# Mutating a minibinder against IscX

The target was the Fe-S assembly protein IscX from a Phycisphaerales bacterium.

Target sequence: MTDTFHWLDIERIAEGLADEHPDRDPAHVSFTDLRRLVTELDGFEEQTGHPCNEKILEAIQMAWIKENTLGPVEFEDDDDEGDGGDRSAGLW

Starting binder sequence: SPYLAGLSLEQLERRFIELNPYLSKLLNRGLARKISKEQVEEFRELADEIKRKAKEQGEPVDAFIEMYNYTMSRIRKALA

The predicted pose of the binder on its target:
Amino acid sequence: MTDTFHWLDIERIAEGLADEHPDRDPAHVSFTDLRRLVTELDGFEEQTGHPCNEKILEAIQMAWIKENTLGPVEFEDDDDEGDGGDRSAGLW
Amino acid sequence: SPYLAGLSLEQLERRFIELNPYLSKLLNRGLARKISKEQVEEFRELADEIKRKAKEQGEPVDAFIEMYNYTMSRIRKALA
Repeated sequence: MTDTFHWLDIERIAEGLADEHPDRDPAHVSFTDLRRLVTELDGFEEQTGHPCNEKILEAIQMAWIKENTLGPVEFEDDDDEGDGGDRSAGLW
Repeated sequence: SPYLAGLSLEQLERRFIELNPYLSKLLNRGLARKISKEQVEEFRELADEIKRKAKEQGEPVDAFIEMYNYTMSRIRKALA
């Protein structure tokens, strides 16, 4: 299995952006800059037939916002109960 | 779902771009068995309704179909 990812790996991209650019506000990054920042991520490789478009960038931006807002979410060992309403304020 | 039919295309798209990375995170962590049948059904229904409303409004839908197919392919492989 390769350790590369492409435009459809939205969550992997969002994690990379949050790691590499912790001081940026994702909501204020232009789509031109967002595309550039993604192509600069270590491990990113553009795939033939999976072009970037505005809807993909929108999805990445939202996922990046959630990574910053919620922080890294750790799944518990037997996590069938970590997604309840009681935890939405802090984790989801 | 009758609830989804009442949502705007924009609302459906926002729900999709929230659910898709959540499912991908579970897949990336080797936790596909934590994905419920209800979540898979919701994901499919979102994609179906986005396709219907986008067609009615003359909006492109290719990006959502590509994201859906990619994530569903990963789910099917992980659960096979």

All structures and outcomes here were computed from predictions of the binding interface, and none was measured.

## 1. Glu13Leu/Leu26Val

Glu13Leu/Leu26Val ranked far lower than the starting binder, which remained the parent sequence. In the binder's second helix, Glu13 had formed a salt bridge with target Lys55, while Leu26 had no consistent partner. The variant could not be placed reliably on the target. Losing the charge pair is a plausible cause, although the mutations were not tested separately.

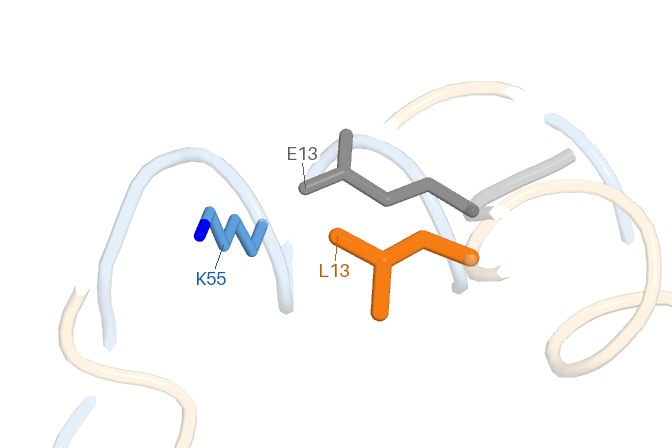
Glu13Leu beside target Lys55, with the old side chain in gray, the new one in orange and the target residue in blue. Dashes in these pictures mark polar contacts in a single prediction; the text counts only contacts that most of the models share.

## 2. Lys34Gln/Tyr70His

Lys34Gln/Tyr70His ranked lower and was dropped. Tyr70, in the binder's fourth helix, had rested against target His6, Leu8 and Asp9 and hydrogen-bonded to Asp9. The smaller histidine kept that bond but packed only against Leu8. In a binder loop, Gln34 also gave up the lysine's contact with target Asp79, so either loss could have mattered.

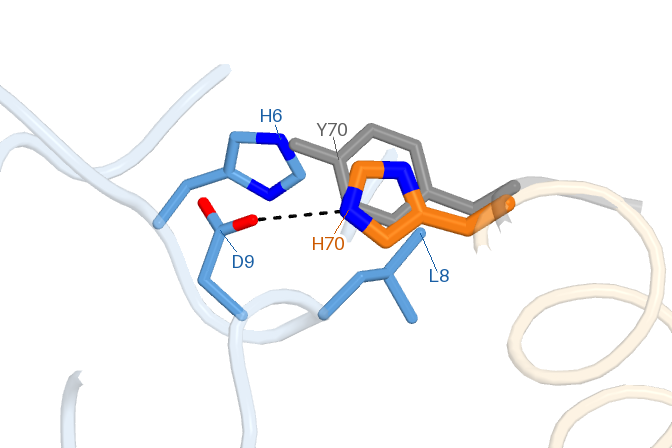
Tyr70His with target His6, Leu8 and Asp9.

## 3. Glu13Tyr/Glu66Gly

With Glu13Tyr/Glu66Gly, the binder ranked far lower, and the parent sequence stood. No dependable binding arrangement emerged. Tyrosine removed the charge facing target Lys55, and glycine removed a side chain that had touched target Leu8. Glycine also tends to destabilize helices, so the binder's fourth helix may have suffered too.

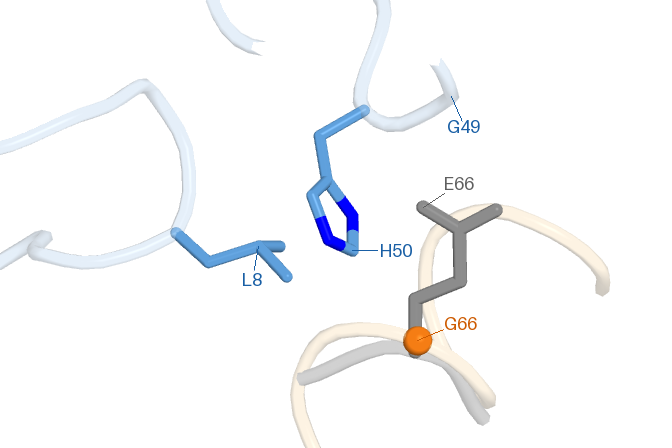
Glu66Gly near target Leu8, Gly49 and His50, with the variant superimposed on the earlier pose.

## 4. Ile17Met

The single mutation Ile17Met ranked lower and was not kept. From the binder's second helix, methionine reached target Ala59 and Met62 just as isoleucine had. The losses were elsewhere: binder Glu13 lost its salt bridge to target Lys55, binder Pro21 left target Ala63, and binder Ala63 left target Ile56. The longer, more flexible side chain may have unsettled its neighbors in this background.

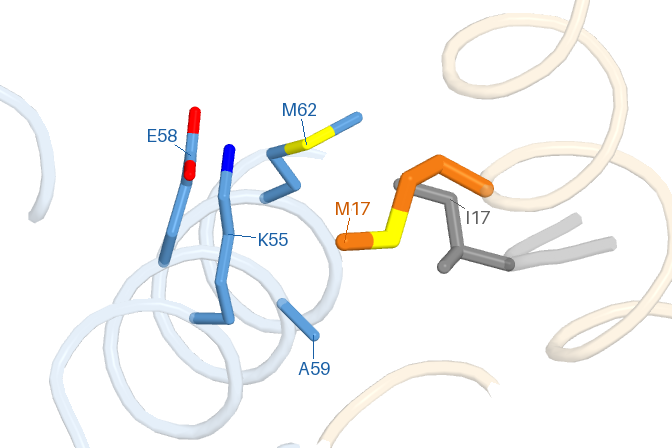
Ile17Met among target Lys55, Glu58, Ala59 and Met62.

## 5. Glu10Arg

Glu10Arg ranked higher and became the parent sequence. The glutamate, in the binder's second helix, had made no lasting contact. Arginine formed a salt bridge with target Glu58, and the binder shifted on the target. It also came near the positive charge of target Lys55, but the new pairing apparently outweighed any repulsion.

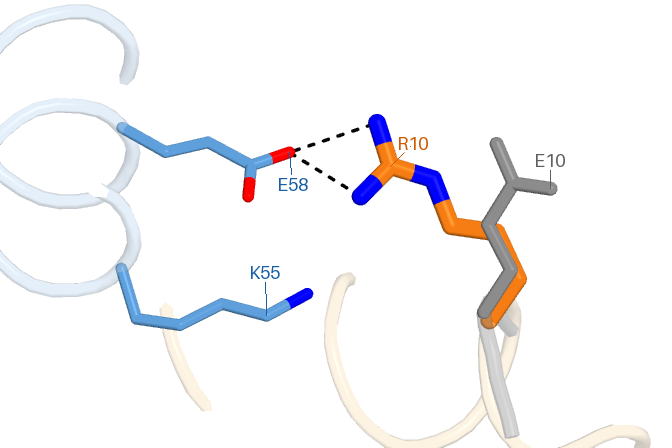
Glu10Arg with target Lys55 and Glu58.

## 6. Arg29Trp/Lys34Phe

Against the new parent sequence, Arg29Trp/Lys34Phe ranked far lower and was discarded. Binder Arg29, in the second helix, had formed a salt bridge with target Glu15, and binder Lys34 had grazed target Asp77 and Asp78. The variant's placement was uncertain. Bulky aromatics may have suited these acidic surroundings less well than the positive charges they replaced.

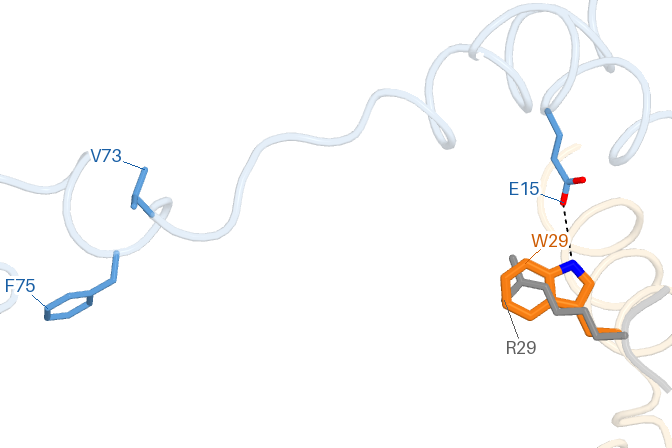
Arg29Trp with target Glu15, Val73 and Phe75.

## 7. Glu42Asp

Glu42Asp left the ranking about where it was and was not adopted. Neither residue at this position in the binder's third helix engaged the target consistently, so shortening the side chain while keeping its charge probably had little to disturb.

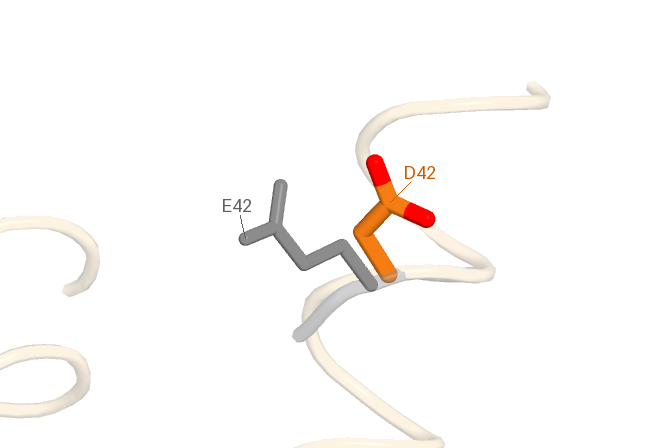
Glu42Asp with the old binder superimposed on the new pose and no target residue near enough to draw.

## 8. Ile17Met/Lys51Leu

Ile17Met/Lys51Leu ranked about level with the parent sequence, which was retained. Binder Met17 touched target Lys55 and Glu58 as well as Ala59 and Met62, while binder Ala63 again lost target Ile56. Position 51, in the binder's third helix, stayed out of the interface. Gains and losses may have balanced, but both Arg10 and Leu51 distinguished this variant from the earlier methionine one.

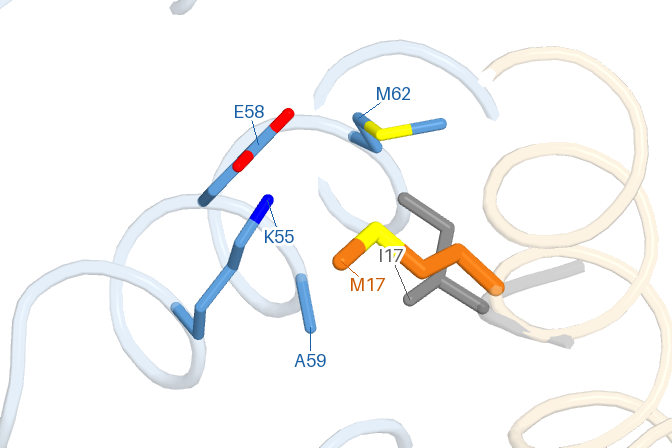
Ile17Met beside target Lys55, Glu58, Ala59 and Met62.

## 9. Glu13Asp/Lys34Asn

The Glu13Asp/Lys34Asn variant ranked far lower and was set aside. Binder Asp13 still paired with target Lys55 but sat near the like charge of target Glu58, and binder Asn34 had no regular partner. The binder moved, losing the bridge from its Arg10 to target Glu58 and the contact from its Pro21 to target Ala63. Perhaps the shorter acid could reach the lysine only at the expense of neighboring interactions.

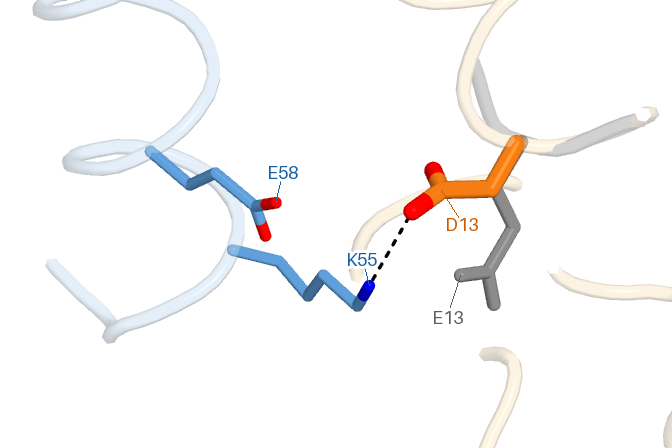
Glu13Asp with target Lys55 and Glu58, the old binder overlaid on the new pose.

## 10. Glu13Lys/Phe64Asn

Glu13Lys/Phe64Asn ranked far lower, leaving the parent sequence unchanged. Both original binder residues had met target Lys55, Glu13 through a salt bridge and Phe64 by packing from the fourth helix. The prediction gave no trustworthy complex. Charge repulsion and the loss of a broad nonpolar surface could each have contributed.

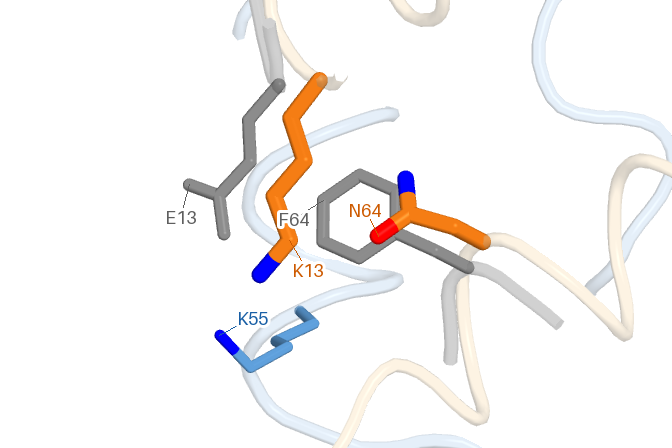
Glu13Lys and Phe64Asn with target Lys55.

## 11. Glu13Asp/Ser24Val

Glu13Asp/Ser24Val also ranked far lower and was dropped. Binder Ser24, in the second helix, had only brushed target Glu11, and the variant had no reliable pose to inspect. A repeated setback with aspartate suggested that reach toward target Lys55 mattered alongside charge, although valine's modest helix propensity could have played a part.

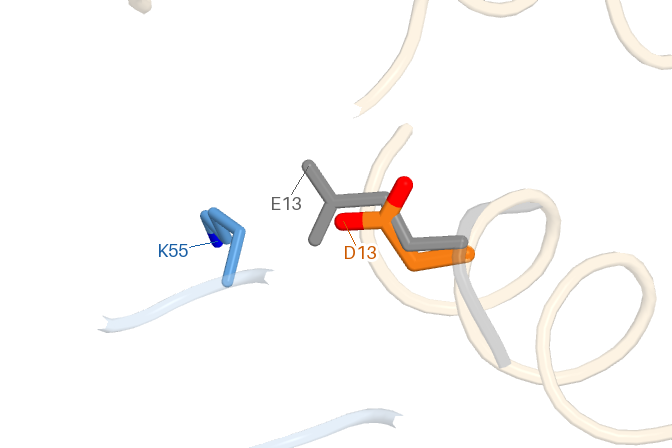
Glu13Asp near target Lys55, with the variant overlaid on the earlier pose.

## 12. Arg29Asn/Tyr70Phe

Arg29Asn/Tyr70Phe made little difference to the ranking and was not carried forward. Binder Phe70 preserved the packing against target His6, Leu8 and Asp9 without the hydrogen bond to Asp9, and binder Asn29 gave up the salt bridge to target Glu15. Both polar interactions therefore looked dispensable, with the ring apparently doing most of the tyrosine's work.

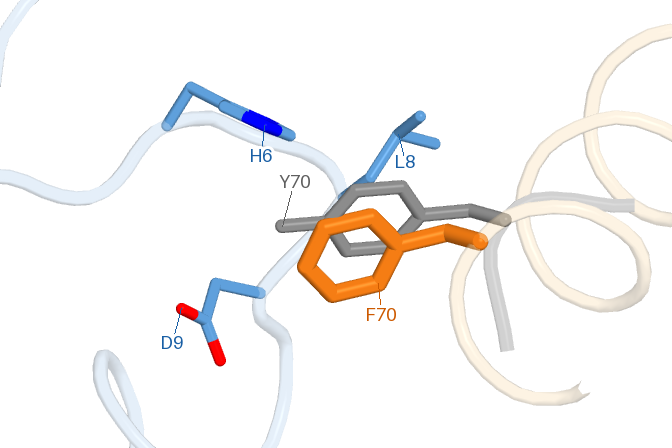
Tyr70Phe against target His6, Leu8 and Asp9.

## 13. Leu26Asn/Tyr70Gln

With Leu26Asn/Tyr70Gln, the design ranked far lower, and neither mutation was kept. In this parent sequence, binder Leu26 lay against target Phe75, while binder Tyr70 covered target His6, Leu8 and Asp9. The variant found no convincing position on the target. Polar amides were probably poor substitutes for these packing surfaces, though their separate costs remained unknown.

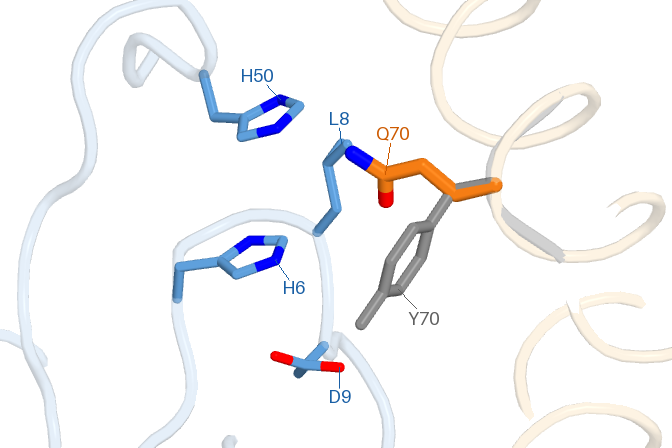
Tyr70Gln near target His6, Leu8, Asp9 and His50, with the variant superimposed on the earlier pose.

## 14. Ile17Met/Lys34Arg

Ile17Met/Lys34Arg ranked far lower and was discarded. Binder Met17 kept target Ala59 but lost Met62, while binder Arg34 met target Phe75 and approached the like charge of target Arg87. The pose changed, separating binder Arg10 from target Glu58 and binder Pro21 from target Ala63. These seemingly conservative swaps may together have pulled the second helix out of position.

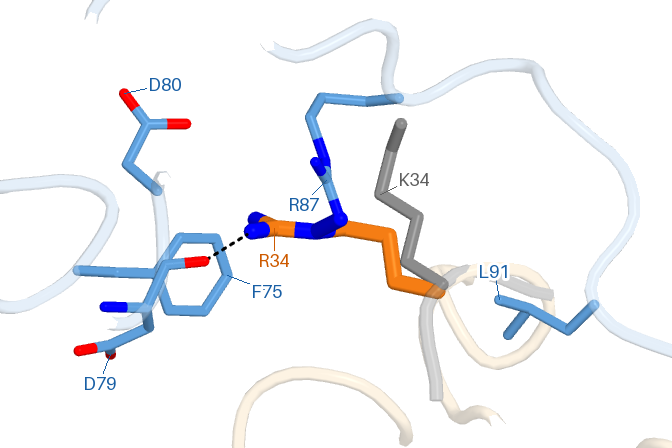
Lys34Arg with target Phe75, Asp79, Asp80, Arg87 and Leu91, the old binder overlaid on the new pose.

## 15. Pro21Ala/Glu66Asp

Pro21Ala/Glu66Asp ranked higher, and both mutations joined Glu10Arg in the parent sequence. Binder Ala21 retained target Glu11 but not target Ala63, and binder Ser24 now packed against that same glutamate. Binder Asp66 maintained the contact with target Leu8. Proline disrupts helical hydrogen bonding, so replacing it may have helped the second helix settle, but no variant isolated that effect.

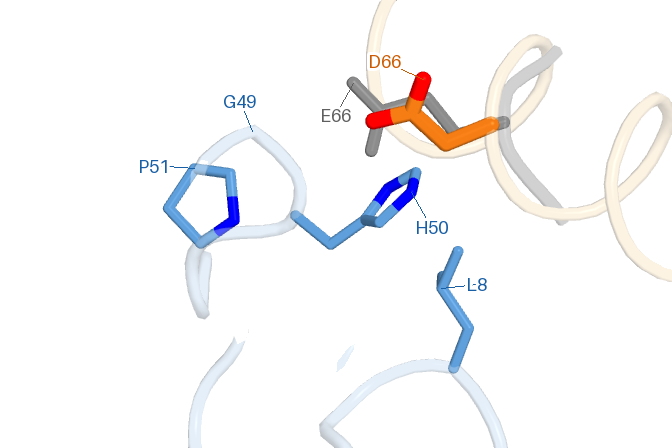
Glu66Asp with target Leu8, Gly49, His50 and Pro51.

## 16. Met67Leu

Met67Leu ranked about the same as the updated parent sequence, so methionine stayed. From the binder's fourth helix, leucine kept the contacts with target Ile10 and Ile56 and added Leu8 as the pose adjusted. This hydrophobic patch seemed to accept either nonpolar side chain.

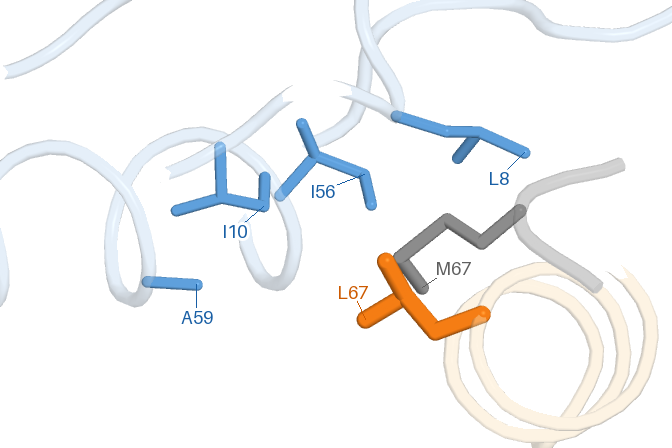
Met67Leu among target Leu8, Ile10, Ile56 and Ala59.

## 17. Tyr70Met

On its own, Tyr70Met ranked far lower and was rejected. Methionine still touched target Leu8 and Asp9 but lost the His6 packing and the hydrogen bond to Asp9. The binder shifted, and its Ala63 parted from target Lys55. Since phenylalanine had been tolerated without that hydrogen bond, the missing aromatic ring was the likelier cause.

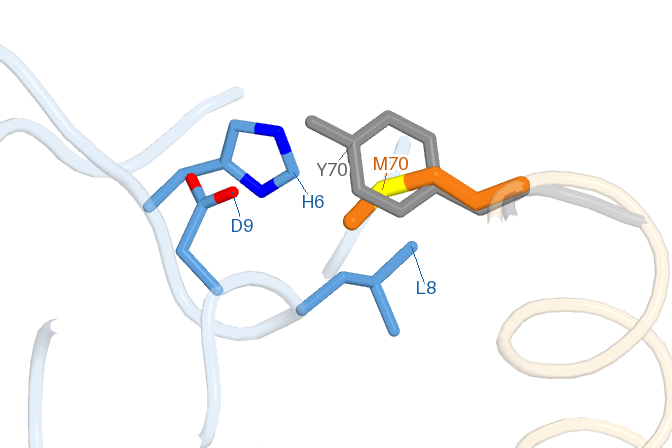
Tyr70Met with target His6, Leu8 and Asp9, the old binder superimposed on the new pose.

## 18. Arg15Ser/Leu19Ala

Arg15Ser/Leu19Ala ranked higher and was carried into the parent sequence. Neither position in the binder's second helix had made a persistent contact, and Ser15 still made none. Binder Ala19, however, now met target Trp92, as did binder Tyr22 and Leu23, while binder Lys25 gained target Val73. Trimming the leucine may have opened room for the tryptophan, although a contribution from serine could not be excluded.

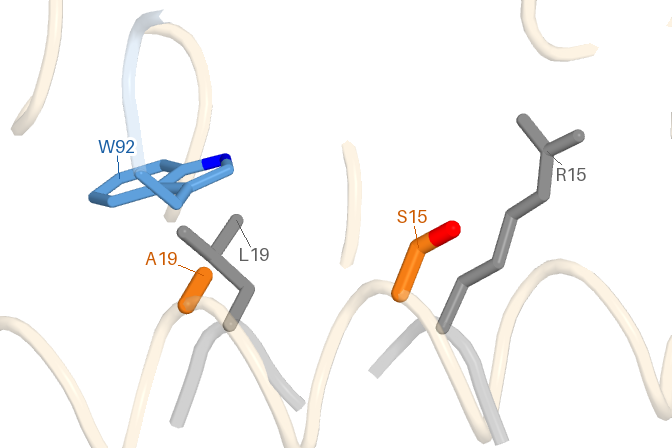
Leu19Ala and Arg15Ser with target Trp92.

## 19. Arg29Gln/Glu42Asp

Arg29Gln/Glu42Asp ranked roughly even with the parent sequence and was not adopted. Binder Gln29 kept arginine's hydrogen bond to the backbone of target Val73 and its packing against Phe75, and added a bond to the Phe75 backbone. Binder Glu42 had by now acquired a hydrogen bond to target Ser88 and packing against Leu91 and Trp92, of which aspartate kept only Trp92. Binder Gln39 also lost target Leu91, so gains and losses may have cancelled.

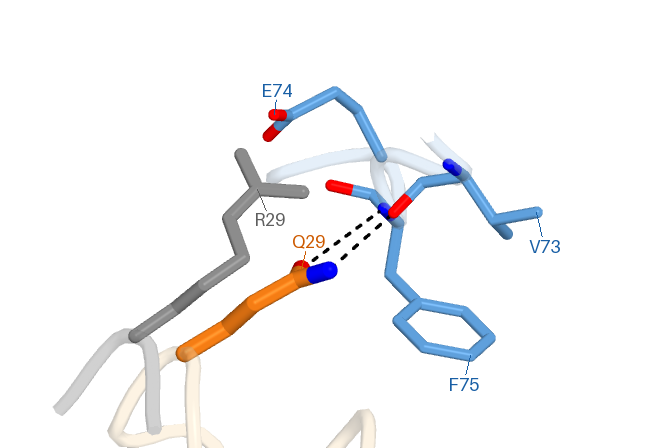
Arg29Gln with target Val73, Glu74 and Phe75.

## The final design and what the predictions favor

The best design was variant 18, carrying Glu10Arg/Arg15Ser/Leu19Ala/Pro21Ala/Glu66Asp. It ranked far higher than the starting binder, and its interface was predicted with confidence.

Final binder sequence: SPYLAGLSLRQLERSFIEANAYLSKLLNRGLARKISKEQVEEFRELADEIKRKAKEQGEPVDAFIDMYNYTMSRIRKALA

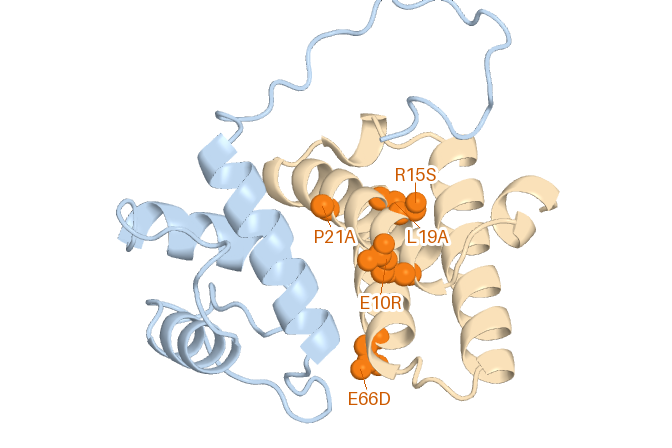
The final complex, with the target in pale blue, the binder in pale orange and the side chains that differ from the start as orange spheres.

The predictions favor glutamate at binder position 13, facing target Lys55. Every replacement, even aspartate, ranked far lower, though each came with another mutation. They also favor a positive charge near target Glu58. Binder Arg10 supplied that salt bridge when introduced, whereas binder Arg14 supplied it in the final model.

For packing, the models favor tyrosine or phenylalanine at binder position 70, over target His6, Leu8 and Asp9, and methionine or leucine at position 67, against target Ile10 and Ile56. Isoleucine is the safer choice at position 17, opposite target Ala59 and Met62. Alanine at positions 19 and 21 belonged to improving pairs, plausibly by making space for target Trp92 and regularizing the helix. Position 29 appears to tolerate polar amides, and position 42 either acid.

The predictions argue against shortening, neutralizing or reversing binder Glu13, and against removing the six-membered ring at position 70. With less certainty, because those mutations always came in pairs, they also favor keeping binder Leu26 against target Phe75 and leaving binder Lys34 alone.